Researcher: A glutamate sits on a strand of our target, an aspartyl protease from the TACK group, beside a patch of valines and leucines.

The target's sequence is: MGHVRVKTVFYNAVDYVRWVSGELPETSVRRVKADSLVDTGATYPALPRDIIGKLGLVFLREVEGEVAGGRAKLTLYGLAIVQIEDRIAECPVIGRPEGTTPIVGVVVLEQMGFRVDPVTGRLVKGLPLML

The starting 76-residue minibinder is: SKMREPSKEEIKEIVREIHKEDPEAARQLKEAGLSEEEIVERLTFLWRKYTKPVKGRELLIRIFKLLIKALLASLQ

Modelled complex:
């Protein structure tokens, strides 16, 4: 479960919207590609601060969360757009130390229609047409 | 074709339009204790800090939808 990786693209959400509406060229869109870890215990994506800086995300608030070693104050930034394959979601992100691997959480994955297979631990597309 | 920056009056009109179509966002901001004027002030700040002028009202509305989400995240 903690070893599952997925190809992701993170965008500045305002840049993305301006791009898809034709007001910003693609080369000006702040984005970062990553091979992110899937963490079913995480609510928001977590990005290292160097990536947050490259994306130009803004401080939103401090939150209290559970981490290894107990409870800690976490810093929330946003908004980002996360893309996996052909699907996107708008979300805030948690800051991580520089050089750490980006993390995507189950809430964002489910918003994008992905599920984690409980038997294999693999990421699978949801069943939007299970009529 | 011309890039423009919205006035506070225009921002207020846009916020009202967004809230008409998304009453849950309006409810969440009201529960956070923000008056309409406080919402407009905070959105104006976010706009000036992180946005450039845009063409046309439709893109302006799309951007303010994002800024409202950012505002909500910053409150909770």
């Amino acid at each position: 479960m903690g070893h599952v990786r997925v190809k992701t693209v993170f965008y500045n959400a305002v840049d993305y919207v301006r791009w898809v509406s034709g007001e910003l060229p693609e080369t000006s869109v702040r984005r970062v590609k990553a091979d992110s870890l899937v963490d079913t215990g995480a609510t928001y994506p977590a990005l290292p601060r160097d990536i947050i800086g490259k994306l130009g995300l803004v401080f939103l608030r401090e939150v209290e969360g559970e981490v290894a070693g107990g409870r800690a104050k976490l810093t929330l930034y946003g908004l980002a757009i996360v893309q996996i394959e052909d699907r996107i979601a708008e979300c805030p992100v948690i800051g991580r130390p520089e050089g750490t691997t980006p993390i995507v959480g189950v809430v964002v994955l489910e918003q994008m229609g992905f599920r984690v297979d409980p038997v294999t631990g693999r990421l699978v597309k949801g069943l939007p047409l299970m009529l | 074709s011309k890039m423009r920056e919205p006035s506070k009056e225009e921002i207020k009109e846009i916020v009202r339009e967004i809230h008409k179509e998304d009453p849950e966002a309006a409810r969440q901001l009201k529960e956070a204790g923000l008056s309409e004027e406080e919402i407009v002030e905070r959105l104006t700040f976010l706009w000036r800090k992180y946005t450039k002028p845009v063409k046309g009202r439709e893109l302006l509305i799309r951007i303010f939808k994002l800024l409202i989400k950012a505002l909500l995240a910053s409150l909770q």

How does the binder meet that site?

Modeller: That glutamate, the target's Glu90, forms a salt bridge with Lys69 on the binder's fourth helix. This helix runs from the target's helical Val14 and Val17 to its strand residues Leu79 and Leu60, while the binder's third helix reaches target Val58. All structures and binding effects here come from computed predictions, so they are presumably reasonable guesses, but none is measured.

Researcher: Would I63D in the binder count as an affinity-maturing substitution?

Modeller: No, it erodes predicted affinity. Binder Ile63, in helix 4, only grazes target Val17 and Arg18, yet with aspartate the binder has no reliable placement. A charge is probably hard to accommodate beside the nonpolar face of that target helix. The starting sequence remains the working design.

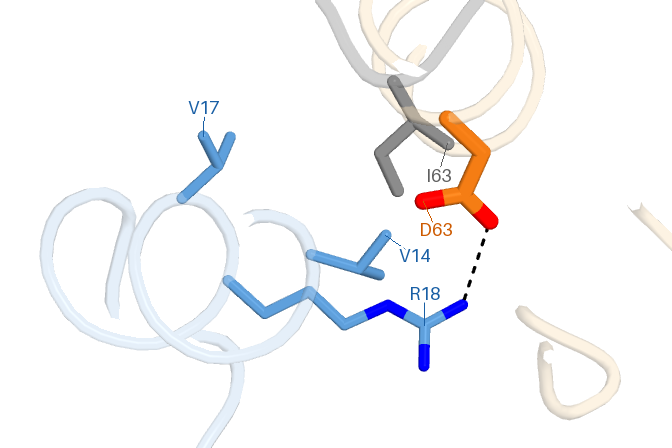
I63D beside target Val14, Val17 and Arg18, with the old side chain gray, the new one orange and target residues blue. Dashes in these pictures mark polar contacts in a single prediction; the text goes by what most predictions agree on, which may be fewer bonds.

Researcher: Where does the K49Q variant land relative to the working design?

Modeller: Above it in predicted binding, so K49Q is carried forward. The binder's helix 3 lysine has no lasting target contact, whereas glutamine brushes target Val58. Binder Lys55 also stops resting against target Glu23. These small shifts do not clearly explain the gain.

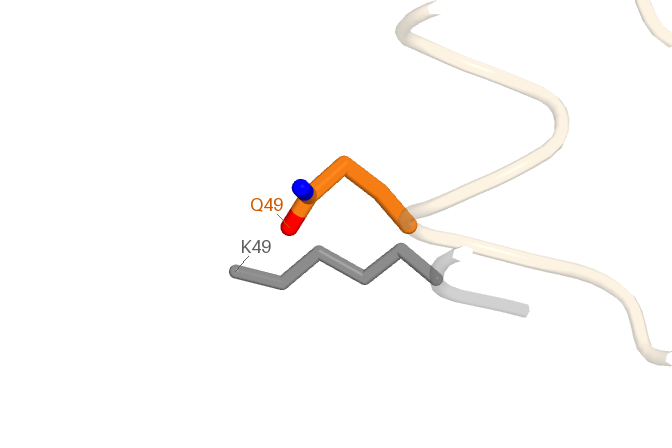
K49Q, with no target residue near enough to draw.

Researcher: Do Q49W and L75Q together weaken the interaction?

Modeller: Yes, they are predicted to weaken it, and neither is kept. Binder Trp49 loses the light touch on target Val58, while position 75 in helix 4 skims target Arg61 as before. Binder Leu59 also trades target Arg18 for Ser21. The two substitutions' effects cannot be separated.

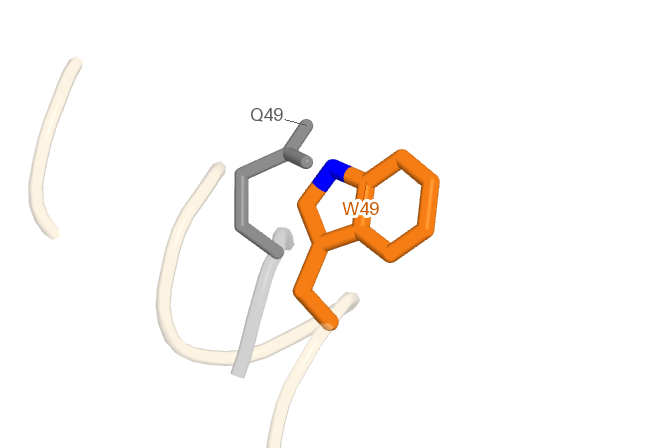
Q49W, with no target residue near enough to draw.

Researcher: Does L46F make the binder stick better?

Modeller: Yes, it improves modelled binding and joins the working design. Binder Leu46, in helix 3, scarcely reaches target Leu60, but phenylalanine lies against both Val58 and Leu60. The larger ring plausibly covers this hydrophobic strand better. The gain comes despite binder Lys55 losing its backbone hydrogen bond to target Glu23, and binder Ala73 loosening from target Pro92.

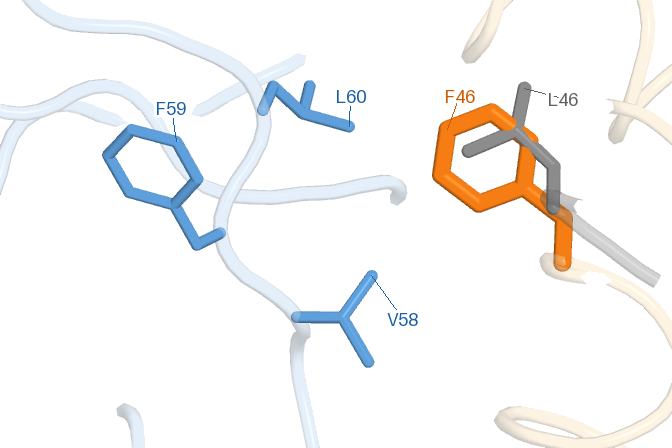
L46F with target Val58, Phe59 and Leu60.

Researcher: Would M3P with A73I mature affinity?

Modeller: Yes, predicted affinity rises, and both are kept. In helix 4, binder Ala73 only skims target Leu60, Arg61, Leu76 and Pro92, whereas isoleucine settles against Leu60 and Pro92. In the binder's opening loop, proline loses methionine's faint contact with target Glu23. Fuller hydrophobic packing is a plausible reason, although neither substitution is tested alone.

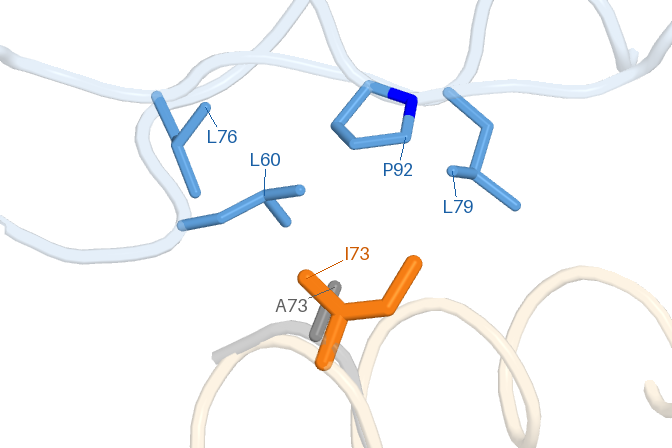
A73I with target Leu60, Leu76, Leu79 and Pro92.

Researcher: Where does the Y50F variant land against the working design?

Modeller: Below it in the predictions, so it is set aside. Binder Tyr50, in helix 3, lies against target Val14, Val58, Gly78 and Leu79 and hydrogen-bonds to the backbone of the last two. Phenylalanine lacks the hydroxyl and loses those bonds and the Leu79 contact, while binder Phe46 comes off target Val58. Those losses may explain the drop in this setting.

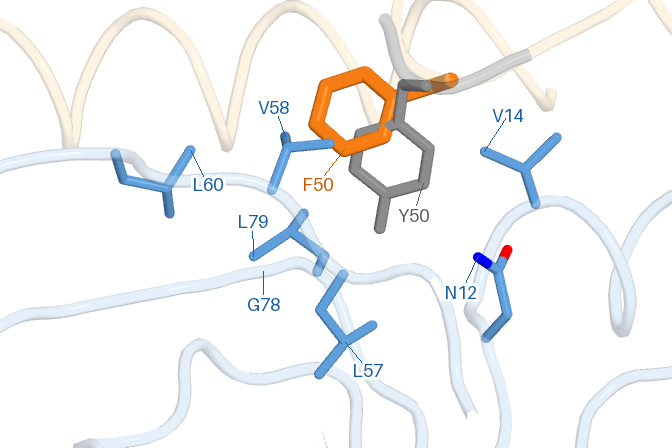
Y50F with target residues including Val14, Val58, Gly78 and Leu79.

Researcher: Does S7T weaken the interaction?

Modeller: No, the modelled interaction is essentially unaffected. Neither serine nor threonine at this binder loop position keeps contact with the target, and serine stays.

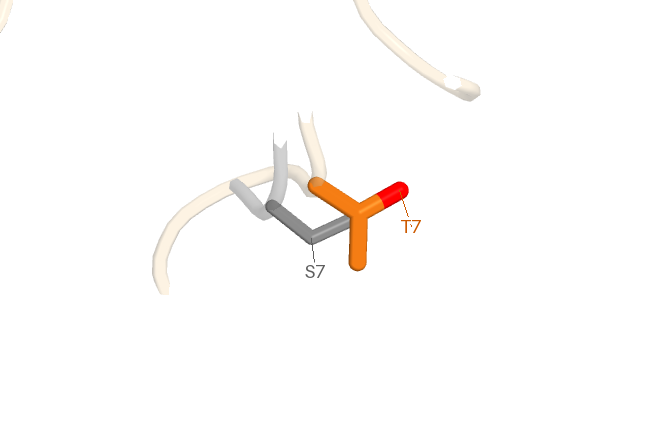
S7T, with no target residue near enough to draw.

Researcher: Does Q49N help the binder stick?

Modeller: No, it makes predicted binding far worse, so binder Gln49 stays. Asparagine carries the same amide on a side chain one carbon shorter, and both just brush target Val58. The contacts do not explain so large a fall.

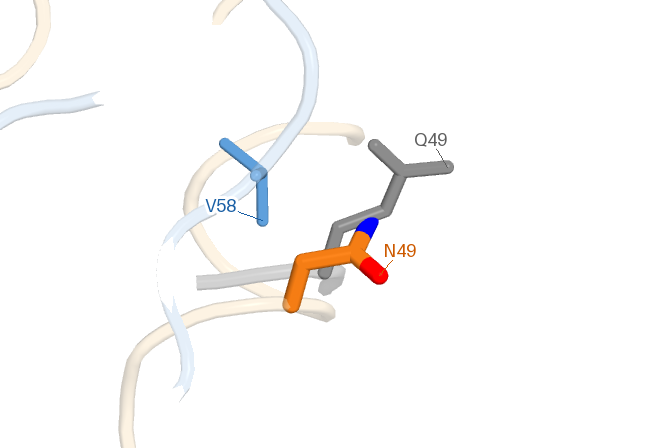
Q49N with target Val58.

Researcher: Would F46M with I73Q count as affinity maturation?

Modeller: No, computed affinity erodes sharply, and the pair is dropped. Binder Phe46 covers target Val58 and Leu60, and binder Ile73 covers target Leu60 and Pro92, but the variant cannot be placed with confidence. A flexible chain replacing the ring and a polar amide replacing isoleucine could each loosen this hydrophobic cluster.

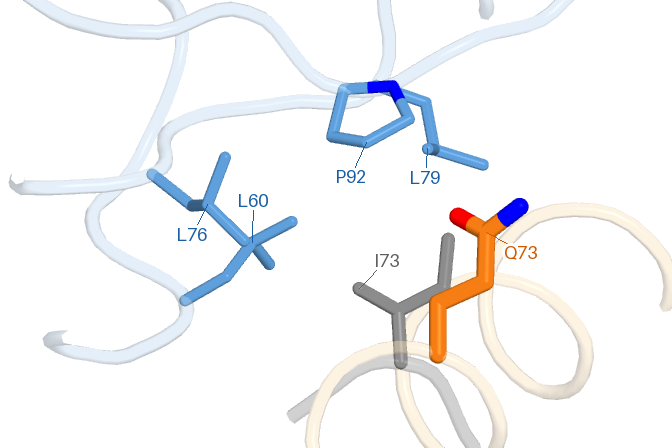
I73Q laid onto the earlier design's pose, with target Leu60, Leu76, Leu79 and Pro92.

Researcher: Where does a variant with both W47Y and Y50F land?

Modeller: Far above the working design in predicted binding, so both are carried forward. Binder position 47, in helix 3, has no lasting target contact with either ring. Binder Phe50 again keeps target Val14, Val58 and Gly78 while losing Leu79 and the backbone hydrogen bonds, and binder Phe46 again leaves target Val58. Since Y50F alone does worse, W47Y makes the difference when Phe50 is present. The contacts do not show why, though it might alter how the binder's helices sit together.

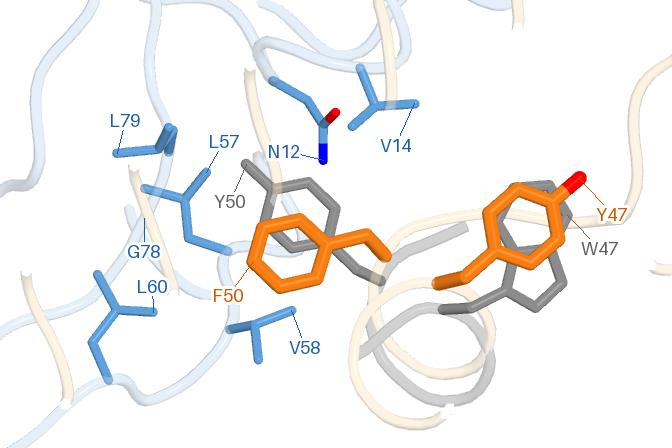
Y50F and W47Y with target residues including Val14, Val58, Gly78 and Leu79.

Researcher: Do T51E and R62W weaken the interaction?

Modeller: Yes, the predicted weakening is large, and neither is kept. Binder Thr51, in the loop after helix 3, touches target Val14 and hydrogen-bonds to Arg18. Glutamate holds neither, despite a charge that could complement arginine. In helix 4, binder Trp62 keeps target Val17 and adds Val20. Binder Leu59 gains target Ser21, while binder Val54 loses target Glu23. The loop's losses may outweigh the additions, but either substitution could be responsible.

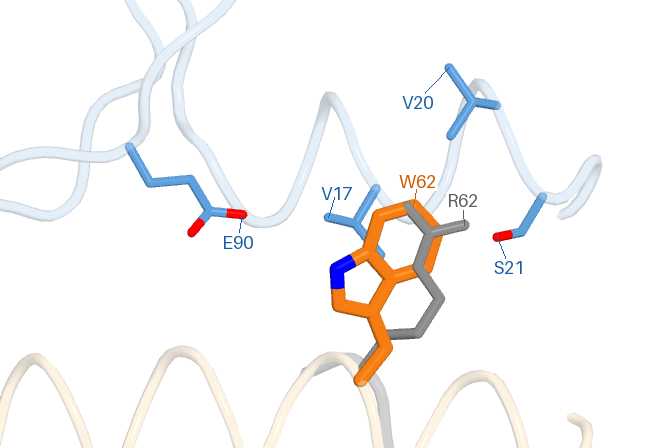
R62W with target Val17, Val20, Ser21 and Glu90.

Researcher: Do L59E and A70D make the binder stick better?

Modeller: No, binding is expected to be far worse, and the working design stands. In helix 4, binder Leu59 rests on target Val17, Arg18 and Glu23, and binder Ala70 on target Leu79. The variant finds no dependable pose. One new carboxylate may repel target Glu23, and the other may be buried against a leucine.

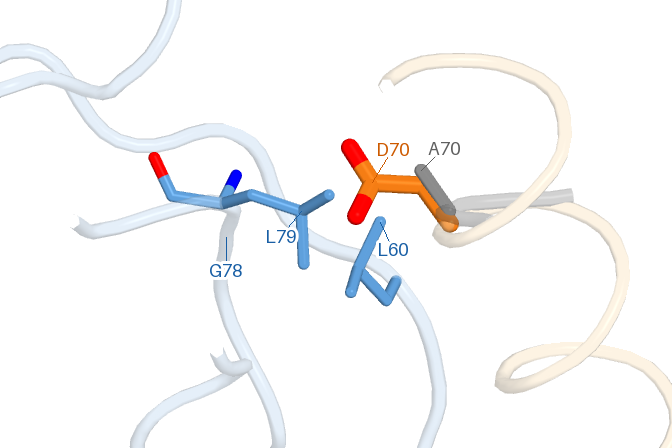
A70D laid onto the earlier design's pose, with target Leu60, Gly78 and Leu79.

Researcher: Would L59N alone mature affinity?

Modeller: No, predicted affinity falls steeply, so binder Leu59 stays. Asparagine is neutral and close to leucine in size, yet the binder's placement becomes uncertain. This suggests the position needs nonpolar surface against target Val17 and the carbon stretches of Arg18 and Glu23.

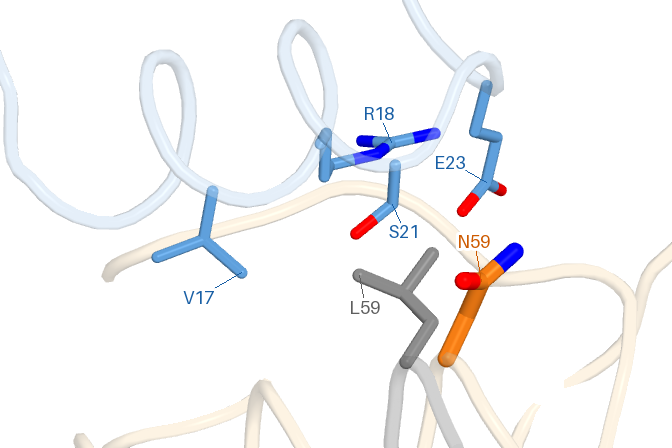
L59N with target Val17, Arg18, Ser21 and Glu23.

Researcher: Where does L66K land relative to the working design?

Modeller: Far below it in modelled binding, and it is not kept. Binder Leu66, midway along helix 4, bridges the target's helix at Ala13, Val14 and Val17 and its strands at Leu79 and Glu90. With lysine, no convincing complex emerges. Burying a charge there probably costs more than pairing with target Glu90 could repay.

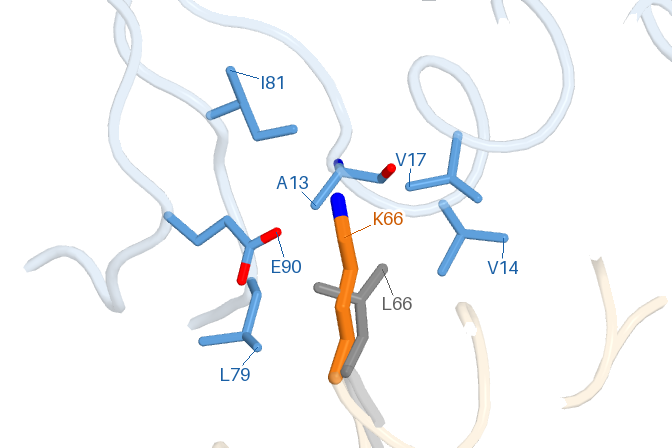
L66K laid onto the earlier design's pose, with target Ala13, Val14, Val17, Leu79, Ile81 and Glu90.

Researcher: Do L59F and S74N weaken the interaction?

Modeller: Yes, greatly, according to the prediction, so both are dropped. Binder Leu59 lies on target Val17, Arg18 and Glu23, and binder Ser74, late in helix 4, on target Leu60. Both replacements are bulkier and might crowd their sites, but the pose is too uncertain to show new contacts.

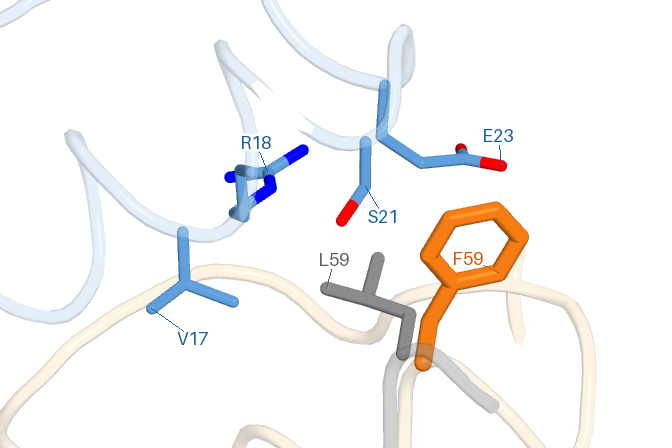
L59F with target Val17, Arg18, Ser21 and Glu23.

Researcher: Does L59F paired with I73E make the binder stick better?

Modeller: No, computed binding is far worse, and neither is adopted. The variant has no trustworthy placement. Glutamate puts a charge where binder Ile73 meets the nonpolar target Leu60 and Pro92, which is likely costly. Both L59F variants fare poorly, but neither isolates the ring's effect.

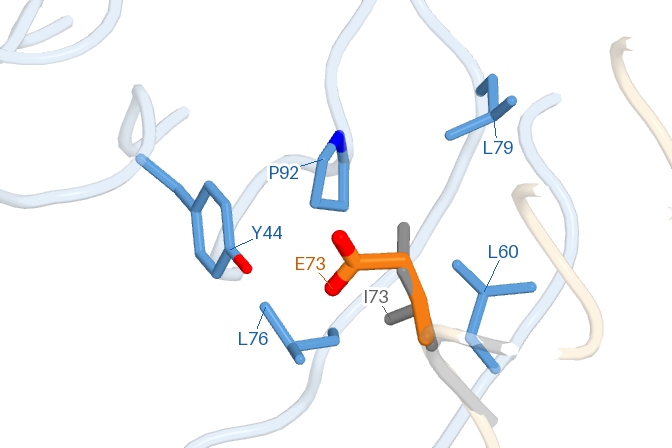
I73E laid onto the earlier design's pose, with target Tyr44, Leu60, Leu76, Leu79 and Pro92.

Researcher: Would F50M with T51W be affinity-maturing?

Modeller: No, predicted affinity erodes severely, leaving the working design unchanged. Binder Phe50 and Thr51 share target Val14, with the ring also covering Val58 and Gly78 and the threonine bonding to Arg18. The variant's position on the target is unresolved. Methionine may fill the ring's space poorly, and tryptophan may be too large for threonine's.

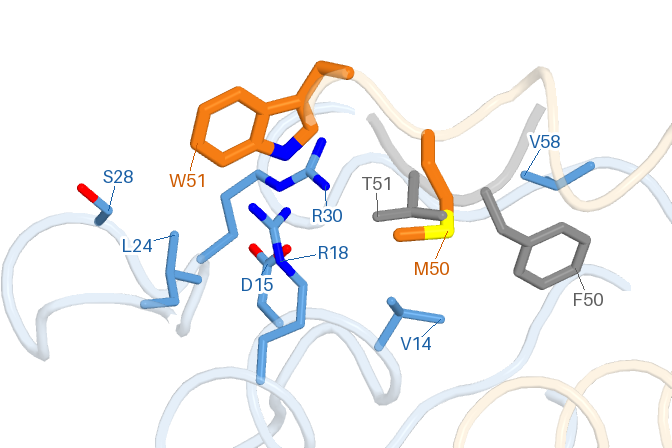
F50M and T51W laid onto the earlier design's pose, with target residues including Val14, Arg18 and Val58.

Researcher: Where does the variant with V54I and L67F land?

Modeller: Far below the working design in the predictions, so neither is kept. Binder Val54, in the loop, rests against target Arg18 and Glu23, while binder Leu67, in helix 4, has no persistent target contact. The variant yields no reliable pose. Extra bulk might disturb the loop's fit or the binder's own packing, but the contacts cannot settle that.

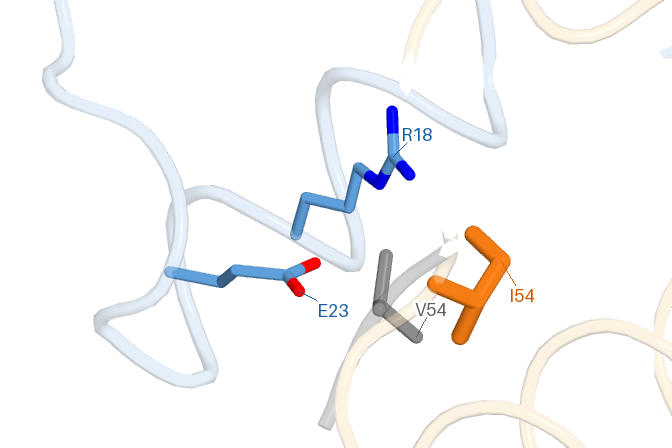
V54I with target Arg18 and Glu23.

Researcher: Which design is best overall?

Modeller: The one carrying M3P, L46F, W47Y, K49Q, Y50F and A73I. It is predicted to bind far better than the start, with a confidently modelled interface.

Its sequence is: SKPREPSKEEIKEIVREIHKEDPEAARQLKEAGLSEEEIVERLTFFYRQFTKPVKGRELLIRIFKLLIKALLISLQ

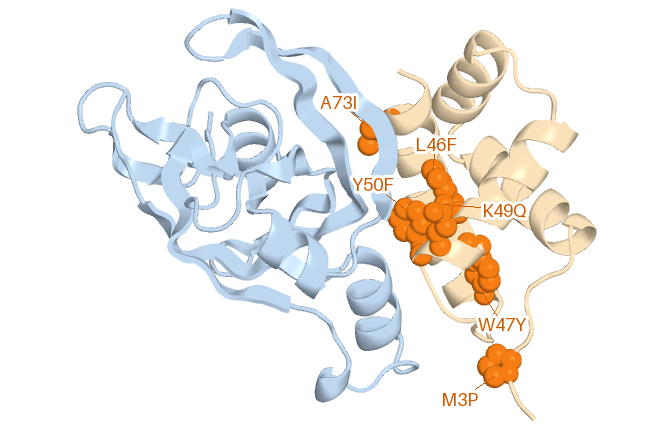
The whole final complex, with the target pale blue, the binder pale orange and side chains that differ from the start as orange spheres.

Researcher: What does this target want from a binder?

Modeller: The predictions favor hydrophobic cover across its helix and neighboring strands. On the binder, that means aliphatic Leu59, Ile63 and Leu66 along the target's Val14 and Val17, aromatic Phe46 and Phe50 over target Leu60 and Val58, and Ala70 and Ile73 against target Leu79, Leu60 and Pro92.

Polar links border this patch. Binder Thr51 bonds to target Arg18, binder Lys69 pairs with target Glu90, and binder Gln76 has a backbone hydrogen bond with target Arg61, though the latter two positions are never varied. The predictions also favor binder Gln49, and favor Phe50 when Tyr47 accompanies it, for reasons the contacts leave open.

They argue against aspartate at binder position 63, lysine at 66 and asparagine at 49 or 59. Less directly, since the evidence comes from paired substitutions, they discourage polar or acidic side chains at 70 and 73, and extra bulk at 51, 54 and 59.